# Designing an antibody against an S4 domain protein

Our target is an RNA-binding S4 domain-containing protein from Acetobacteraceae.

Here is its sequence: MSDYQRLDQWLYYARVAKTRSLCAAIVSKGRIRINRQVTDKPHAKLRVGDVLTLPLRPQEPIRVWRIAELGCRRGPAAEASQLYEIIQEE

Here is our starting Fv, with heavy (H:) and light (L:) chains each numbered sequentially: VH: EVQLVQSGAEVKKPGESLKISCKGSGYTFTSYDIGWVRQMPGKGLEWMGIINPDFSIARYSPSFQGQVTISADKSITTAYLQWSSLKASDTAMYYCAREPRSDGSVIYDLWGQGTLVTVSS VL: DIVMTQTPLSSPVTLGQPASISCRSSQSVLDSDGKNYLSWLQQRPGQPPRLLIYEASNRASGVPDRFSGSGAGTDFTLKISRVEAEDVGVYYCMQSLQLPETFGGGTKVEIK

Predicted starting complex, target first:
């Protein structure tokens, strides 16, 4: 039973981007933080309770999410939003 | 033939452990999630949880979180439902069903035959 | 959790006559993609459930056209245009917009 999920896969299930490849590309730019630590590895391990910082676009607020669940699929938007808790969006 | 075949009926005592199985065949097992549904005698359907067998990631109904373990072994195309300590209230029929992992809304298009679990002292 | 409420609990029907089953959700099951994540299942006596309708109105493969679904948002209906003996069983609505997926309490269709 896995207690982690690949960052790029989780971002895809959370509907951060339309494809897993786009999610991986976002991670590779080195702007995502897991528990305040920058990562550029799409396969970085993400666990429930981790805090994710997502500056997806330079002009948009920084998103700070706590991981509430690991994803099992890319479901509807309402299901996807259950994967995280919003701490702060700037 | 595309099917989900569940393990046979179980008669158990409270406090015993149990692991029941759901074997998929005739389709690409890792393309579907497997859900588990409880039906207590004479009652309706209750969603217990679902697993992505490719990554072994499960999500649980809050009512069953911590009460059961859902797992899978994709190498033998099998999903499992497991109790560490059965209670008499666990007496029920348990179904597995597959759900496409696509973005569509087709759900549980194939069901197993059910596994009757009887827990009595 | 989204609560699914079905009425009636029991629907005795004369063979060849229509049956209508209602399902109401505690919140909309319509997603931003324009789809209603509402399904109907049939459980014949002694059998596992079987998918009848998905996305509120689409019949699953192999389901006779006497079964139809309608509705949107929070209010949904399953209709059987002419009940046959093989339609005896319990019918459940189910939402899959979010987890946990939840079922209605069921409606028993029986021949009177």
């Amino acid at each position: 039973m896995s207690d982690y999920q690949r960052l790029d896969q989780w971002l895809y299930y959370a509907r951060v981007a339309k494809t897993r490849s786009l999610c991986a590309a976002i991670v590779s730019k080195g702007r995502i933080r897991i528990n305040r630590q920058v990562t550029d590895k799409p396969h970085a391990k993400l666990r429930v309770g981790d805090v994710l910082t997502l500056p997806l676009r330079p002009q948009e607020p920084i998103r700070v999410w706590r991981i509430a669940e690991l994803g099992c699929r890319r479901g509807p938007a309402a299901e996807a939003s259950q994967l995280y808790e919003i701490i702060q969006e700037e | 033939e595309v099917q989900l075949v569940q393990s046979g009926a179980e008669v158990k005592k409270p406090g015993e452990s149990l692991k029941i199985s759901c074997k998929g065949s005739g389709y690409t097992f890792t393309s579907y999630d497997i859900g588990w549904v409880r039906q207590m005698p004479g009652k309706g359907l209750e969603w217990m949880g679902i697993i992505n067998p490719d990554f072994s990631i499960a999500r649980y109904s809050p009512s069953f979180q911590g009460q059961v373990t859902i797992s899978a072994d994709k190498s033998i195309t099998t999903a499992y439902l497991q109790w560490s300590s059965l209670k008499a209230s666990d007496t029920a029929m348990y179904y597995c069903a597959r759900e496409p992992r696509s973005d569509g809304s087709v759900i549980y298009d194939l069901w197993g035959q059910g596994t009757l679990v009887t827990v009595s002292s | 959790d989204i609560v699914m409420t079905q009425t009636p609990l029991s629907s005795p029907v004369t063979l060849g006559q229509p049956a209508s089953i209602s399902c109401r959700s505690s919140q909309s099951v319509l997603d931003s993609d324009g789809k209603n994540y509402l399904s109907w299942l049939q459980q014949r006596p002694g059998q596992p459930p079987r998918l009848l309708i998905y996305e509120a109105s689409n019949r699953a493969s192999g389901v006779p056209d006497r079964f139809s679904g309608s509705g949107a948002g929070t209010d949904f209906t399953l209709k059987i245009s002419r009940v046959e003996a093989e339609d005896v069983g319990v019918y459940y609505c189910m939402q899959s917009l979010q987890l946990p997926e939840t079922f209605g309490g069921g409606t028993k269709v029986e021949i009177k």

Every structure and binding effect we discuss is computed rather than measured.

## Round 1

H:Asp33Ser/L:Leu97Val is worth a look, because it leaves predicted binding about where it was. Either residue at H:33 only grazes the target's Cys72 and Arg73. L:Val97 gives up leucine's packing on target Pro76 and Ala78 but keeps the backbone hydrogen bond with Glu79, which may matter more. We keep the starting design.

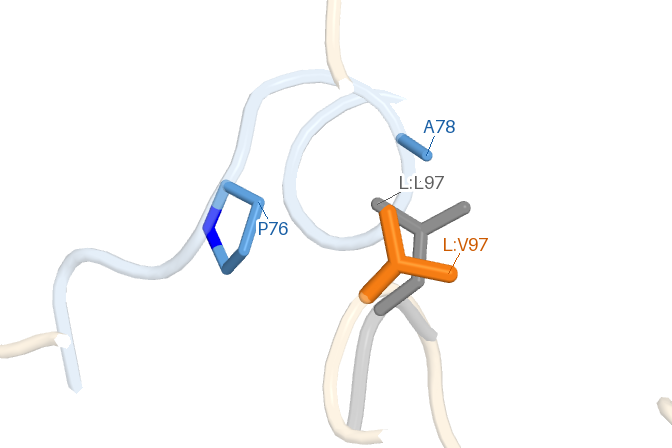
L:Leu97Val is shown by target Pro76 and Ala78, with the old side chain gray, the new one orange and the target blue. Dashes in these pictures mark polar contacts in a single prediction; the text goes by what most predictions agree on, which may be fewer bonds.

## Round 2

With mutant L:Leu99Arg, predicted binding is greatly diminished. This CDR-L3 leucine rests against the target's Glu79, while its backbone hydrogen-bonds to Gln82. You might expect arginine to pair with that glutamate, but the variant cannot be placed reliably. Perhaps its length and charge fit poorly near target Arg73.

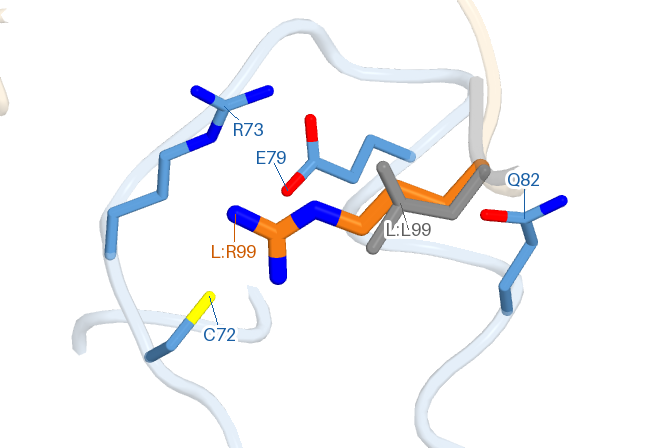
L:Leu99Arg is overlaid on the earlier pose, near target Cys72, Arg73, Glu79 and Gln82.

## Round 3

The computed binding call for H:Ile50Trp is a large loss. The isoleucine, in CDR-H2, hardly reaches the target's Cys72 and Arg73. Tryptophan gives no dependable pose, suggesting that any spare room is too small for its rings.

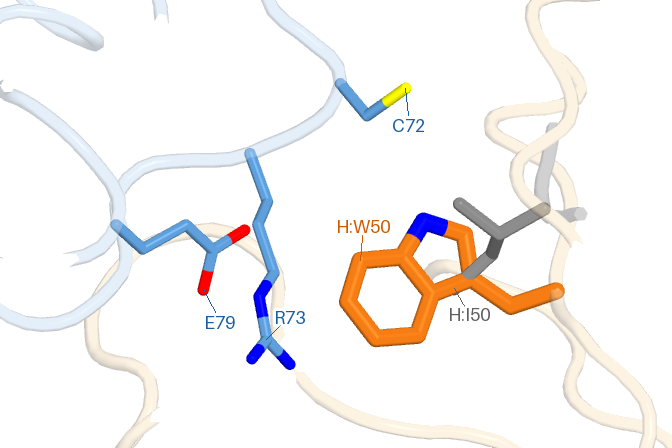
H:Ile50Trp appears with target Cys72, Arg73 and Glu79.

## Round 4

H:Ile57Leu/L:Asp31Asn/L:Tyr37Val deserves a look, because it is predicted to impair binding severely. Originally, H:Ile57 touches target Leu70, both light-chain residues lie against target Pro76, and L:Asp31 hydrogen-bonds to the backbone of target Ala77. With three mutations and no trustworthy new pose, we cannot apportion the loss.

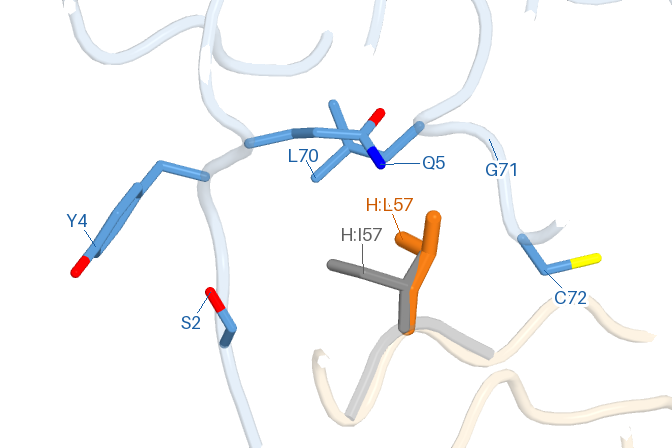
H:Ile57Leu is overlaid on the earlier pose, among target Ser2, Tyr4, Gln5, Leu70, Gly71 and Cys72.

## Round 5

With mutant L:Asp31Asn alone, expected binding falls sharply, so this mutation could account for the previous result. Aspartate may suit the backbone at target Ala77, where a helix begins, better than a similarly shaped amide does. Without a reliable pose, that remains a guess.

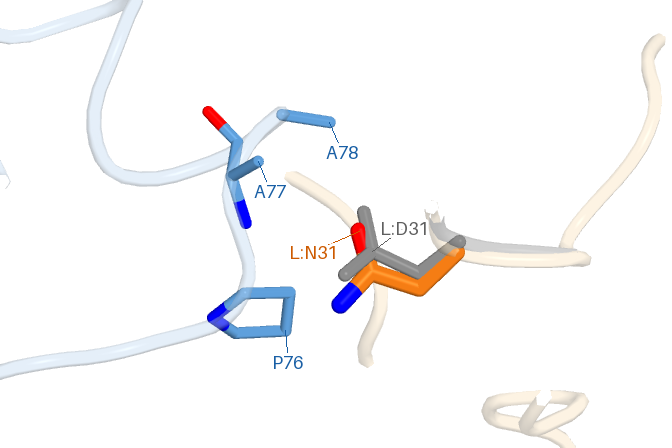
L:Asp31Asn is overlaid on the earlier pose, beside target Pro76, Ala77 and Ala78.

## Round 6

For L:Glu101Leu, the binding prediction is a loss. This CDR-L3 glutamate forms a salt bridge with the target's Arg73. The variant's placement is uncertain, but leucine cannot offer the countercharge, which is the likely cost.

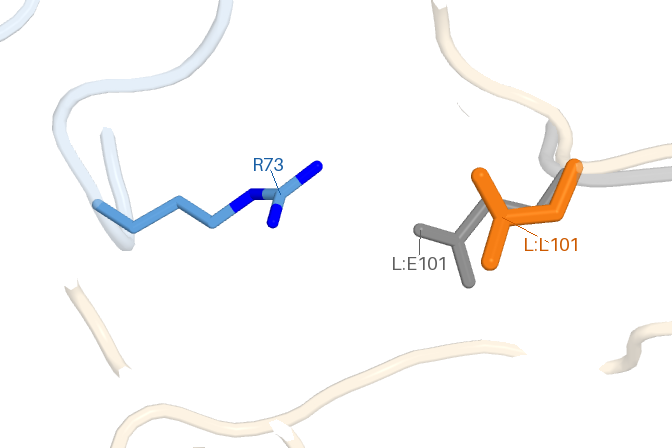
L:Glu101Leu appears with target Arg73.

## Round 7

H:Phe55Pro/L:Asp31Ser/L:Tyr37Phe merits a look, because it greatly weakens modelled binding. The original residues meet the target at Gln9, Pro76 and Ala77, and we have no convincing pose for their replacements. Proline might distort CDR-H2, though we cannot separate that from the CDR-L1 mutations. The start remains the best design so far.

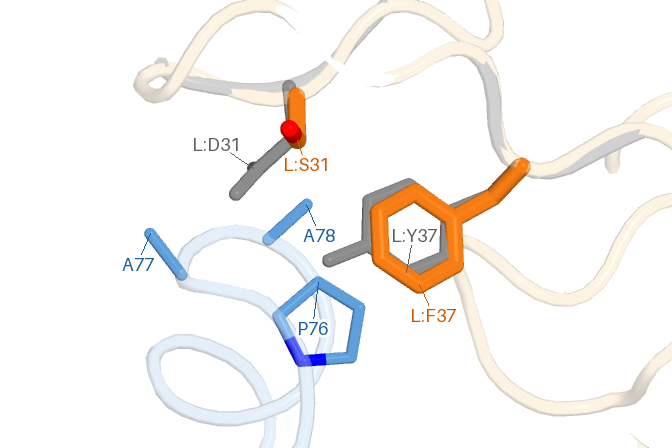
L:Asp31Ser/L:Tyr37Phe is overlaid on the earlier pose, by target Pro76, Ala77 and Ala78.

## Round 8

With mutant H:Phe55Glu, predicted binding is greatly enhanced. Phenylalanine leans on the target's Gln9, whereas glutamate hydrogen-bonds to its Gln5 and Tyr13. This polar patch seems to prefer a hydrogen-bond acceptor to a nonpolar ring. We carry the mutation forward.

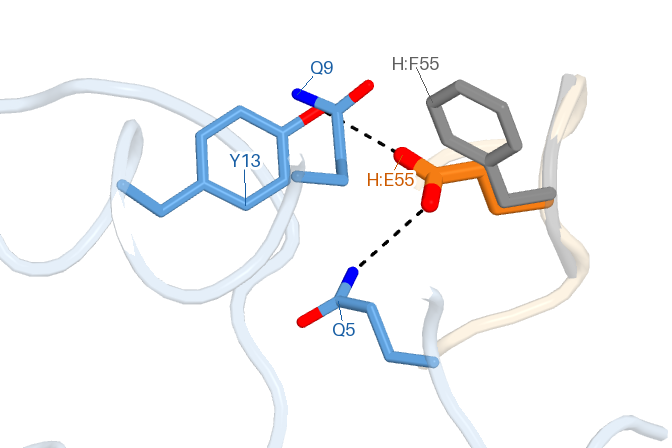
H:Phe55Glu appears among target Gln5, Gln9 and Tyr13.

## Round 9

The computed binding call for H:Asp33Leu/H:Ile50Leu is a gain. Both old residues merely brush the target. Now H:Leu33 packs against target Cys72 and Arg73, and H:Leu50 and H:Ile57 also settle against that cysteine. A snugger nonpolar surround probably helps, although neither mutation is tested alone. Both join the best design so far.

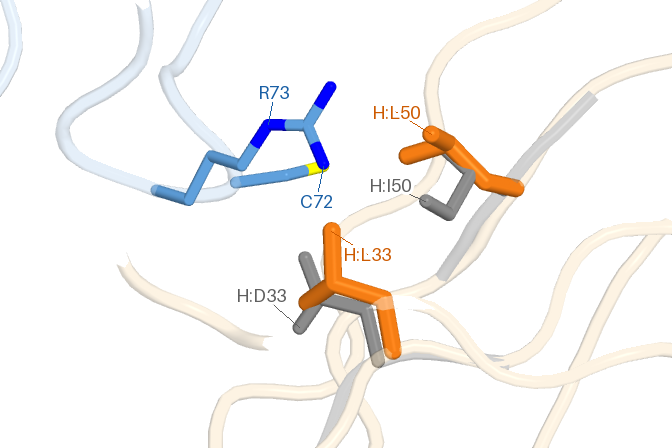
H:Asp33Leu/H:Ile50Leu is shown with target Cys72 and Arg73.

## Round 10

H:Leu33Ile/L:Tyr37Gln is worth examining, because it impairs predicted binding. Both positions keep their target partners, Cys72 and Arg73 for the first and Pro76 for the second. Elsewhere, L:Asp33 gains a salt bridge with target Arg15, but hydrogen bonds from H:Ser56 to target Ser2 and from L:Asp31 to target Ala77 disappear. The cost may therefore be indirect, and we keep neither mutation.

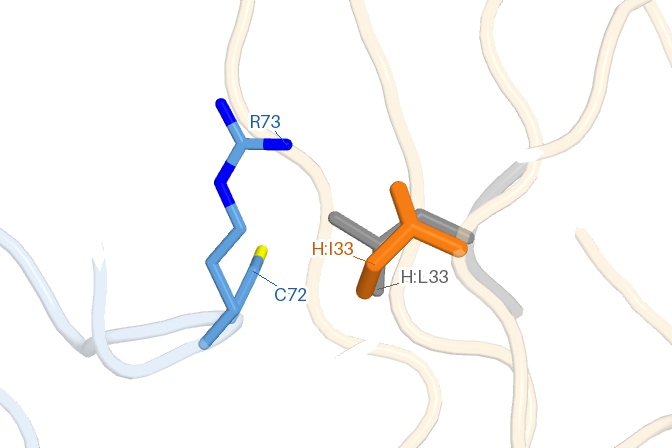
H:Leu33Ile appears beside target Cys72 and Arg73.

## Round 11

With mutant H:Asn52Asp, modelled binding is diminished. Aspartate still touches the target's Cys72 but loses the hydrogen bond to its backbone, plausibly because it lacks asparagine's donor group. Nearby, H:Glu55 also lets go of target Tyr13. The asparagine stays.

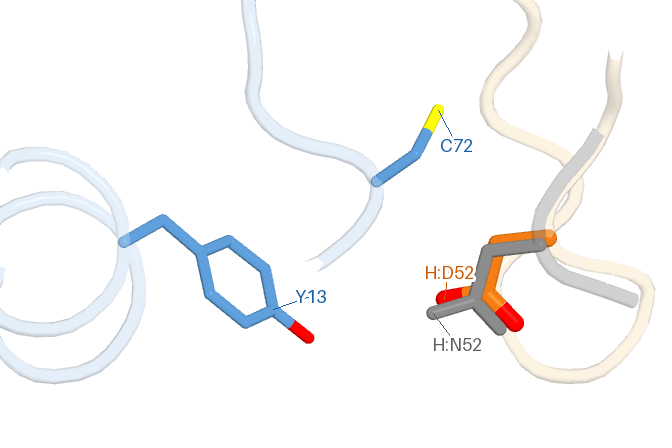
H:Asn52Asp is shown with target Tyr13 and Cys72.

## Round 12

For H:Glu99Val/H:Ser102Gly/L:Asp31Ser, the binding prediction is a gain. Notice what we give up: H:Val99 loses the salt bridge to target Arg73, and L:Ser31 loses the packing on target Pro76 and the bond to Ala77. H:102 only skims target Arg74, before and after.

The new contacts arise elsewhere. H:Asp103 packs and forms a salt bridge with target Arg74, and H:Leu50 reaches target Arg73. Glycine may let CDR-H3 settle differently, but we can only credit the trio, and we carry all three forward.

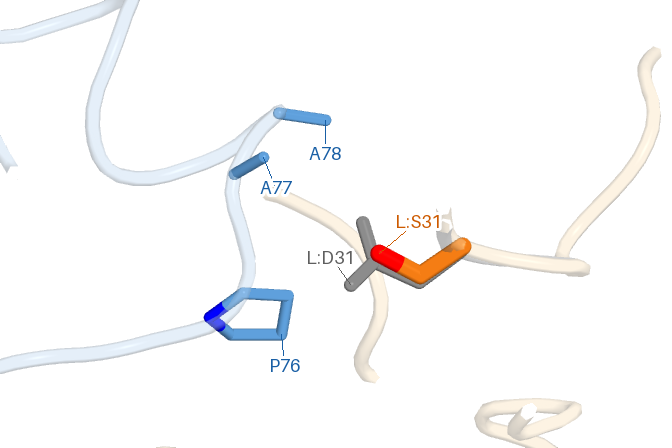
L:Asp31Ser appears by target Pro76, Ala77 and Ala78.

## Round 13

H:Leu50Ile/L:Glu101Arg deserves attention, because it is expected to weaken binding greatly. Isoleucine withdraws from the target's Cys72 and Arg73. L:Arg101 pairs with target Glu79 but puts a positive charge beside Arg73, and H:Asp103 loses its salt bridges to target Arg15 and Arg74. Repulsion and looser packing may both contribute, so we set the pair aside.

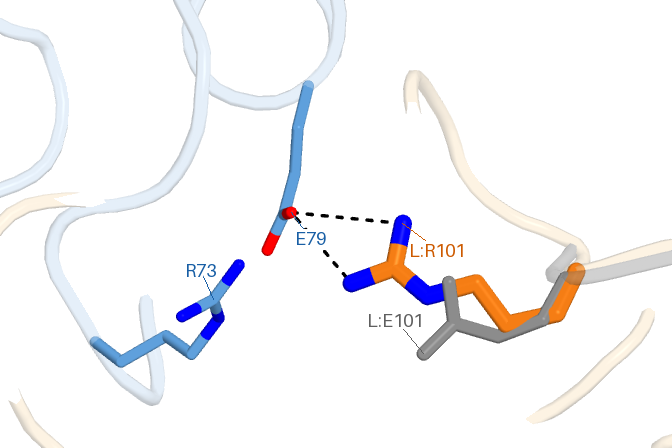
L:Glu101Arg is shown with target Arg73 and Glu79.

## Round 14

With mutant H:Gly104Gln/L:Ser31Tyr/L:Gln98Lys, predicted binding drops steeply. The glutamine keeps a backbone bond with target Arg74 and adds contact with Arg15, the tyrosine meets target Ala77, and the lysine still touches target Ala78. L:Leu97 does lose its backbone bond with target Glu79, but the contacts hardly explain so large a fall.

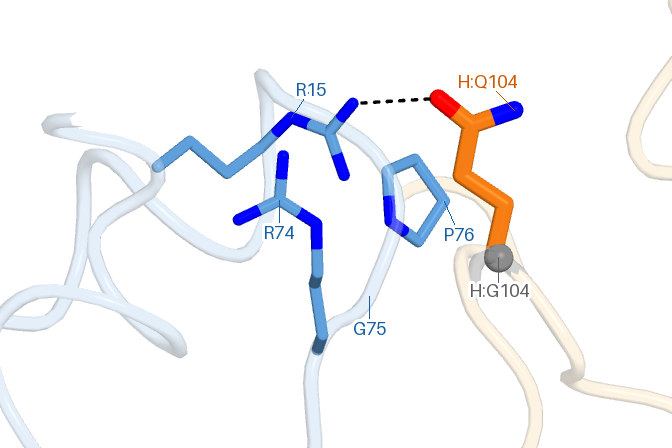
H:Gly104Gln appears among target Arg15, Arg74, Gly75 and Pro76.

## Round 15

The computed binding call for L:Leu99Ile is essentially no change. Isoleucine preserves both the packing against target Glu79 and the backbone hydrogen bond to Gln82, so a similar nonpolar side chain apparently serves. We keep leucine.

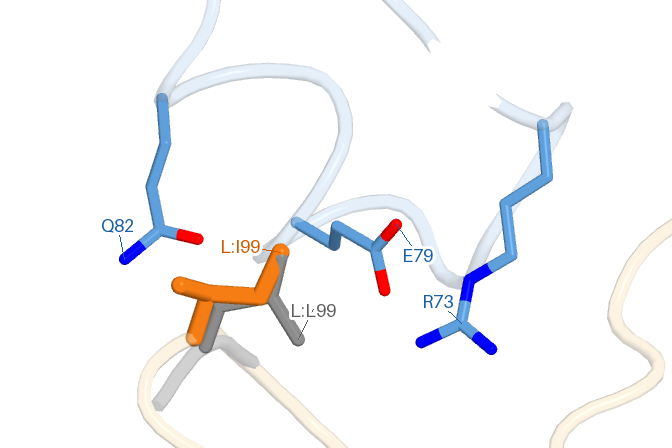
L:Leu99Ile is shown with target Arg73, Glu79 and Gln82.

## What this target wants

Our best design overall comes from round 12 and is predicted to bind far better than the start. It carries H:Asp33Leu/H:Ile50Leu/H:Phe55Glu/H:Glu99Val/H:Ser102Gly/L:Asp31Ser.

Here is its sequence: VH: EVQLVQSGAEVKKPGESLKISCKGSGYTFTSYLIGWVRQMPGKGLEWMGLINPDESIARYSPSFQGQVTISADKSITTAYLQWSSLKASDTAMYYCARVPRGDGSVIYDLWGQGTLVTVSS VL: DIVMTQTPLSSPVTLGQPASISCRSSQSVLSSDGKNYLSWLQQRPGQPPRLLIYEASNRASGVPDRFSGSGAGTDFTLKISRVEAEDVGVYYCMQSLQLPETFGGGTKVEIK

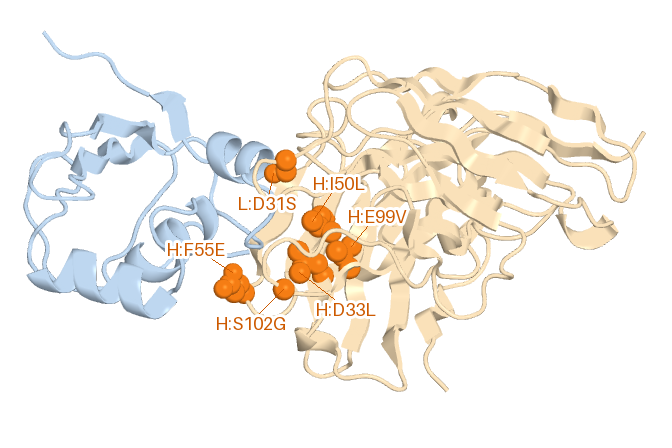
The whole final complex shows the target in pale blue and the binder in pale orange, with mutated side chains as orange spheres.

So what do the predictions favor? Around the target's Cys72 and Arg73, they favor leucines at H:33 and H:50, with asparagine at H:52 to bond to the backbone. They also favor well-placed acids: H:Glu55 for target Tyr13, L:Glu101 for target Arg73, and H:Asp103 for target Arg15 and Arg74, though that aspartate is never varied. Along the target's Pro76 to Gln82, the model relies on packing from L:Tyr37 and L:97 to L:99, plus backbone hydrogen bonds from CDR-L3.

The predictions argue against tryptophan at H:50, aspartate at H:52, asparagine at L:31, arginine at L:99 and removing the acid at L:101. Yet H:Glu99 and L:Asp31 can both give up their polar contacts in a favorable combination, so judge each mutation alongside its companions.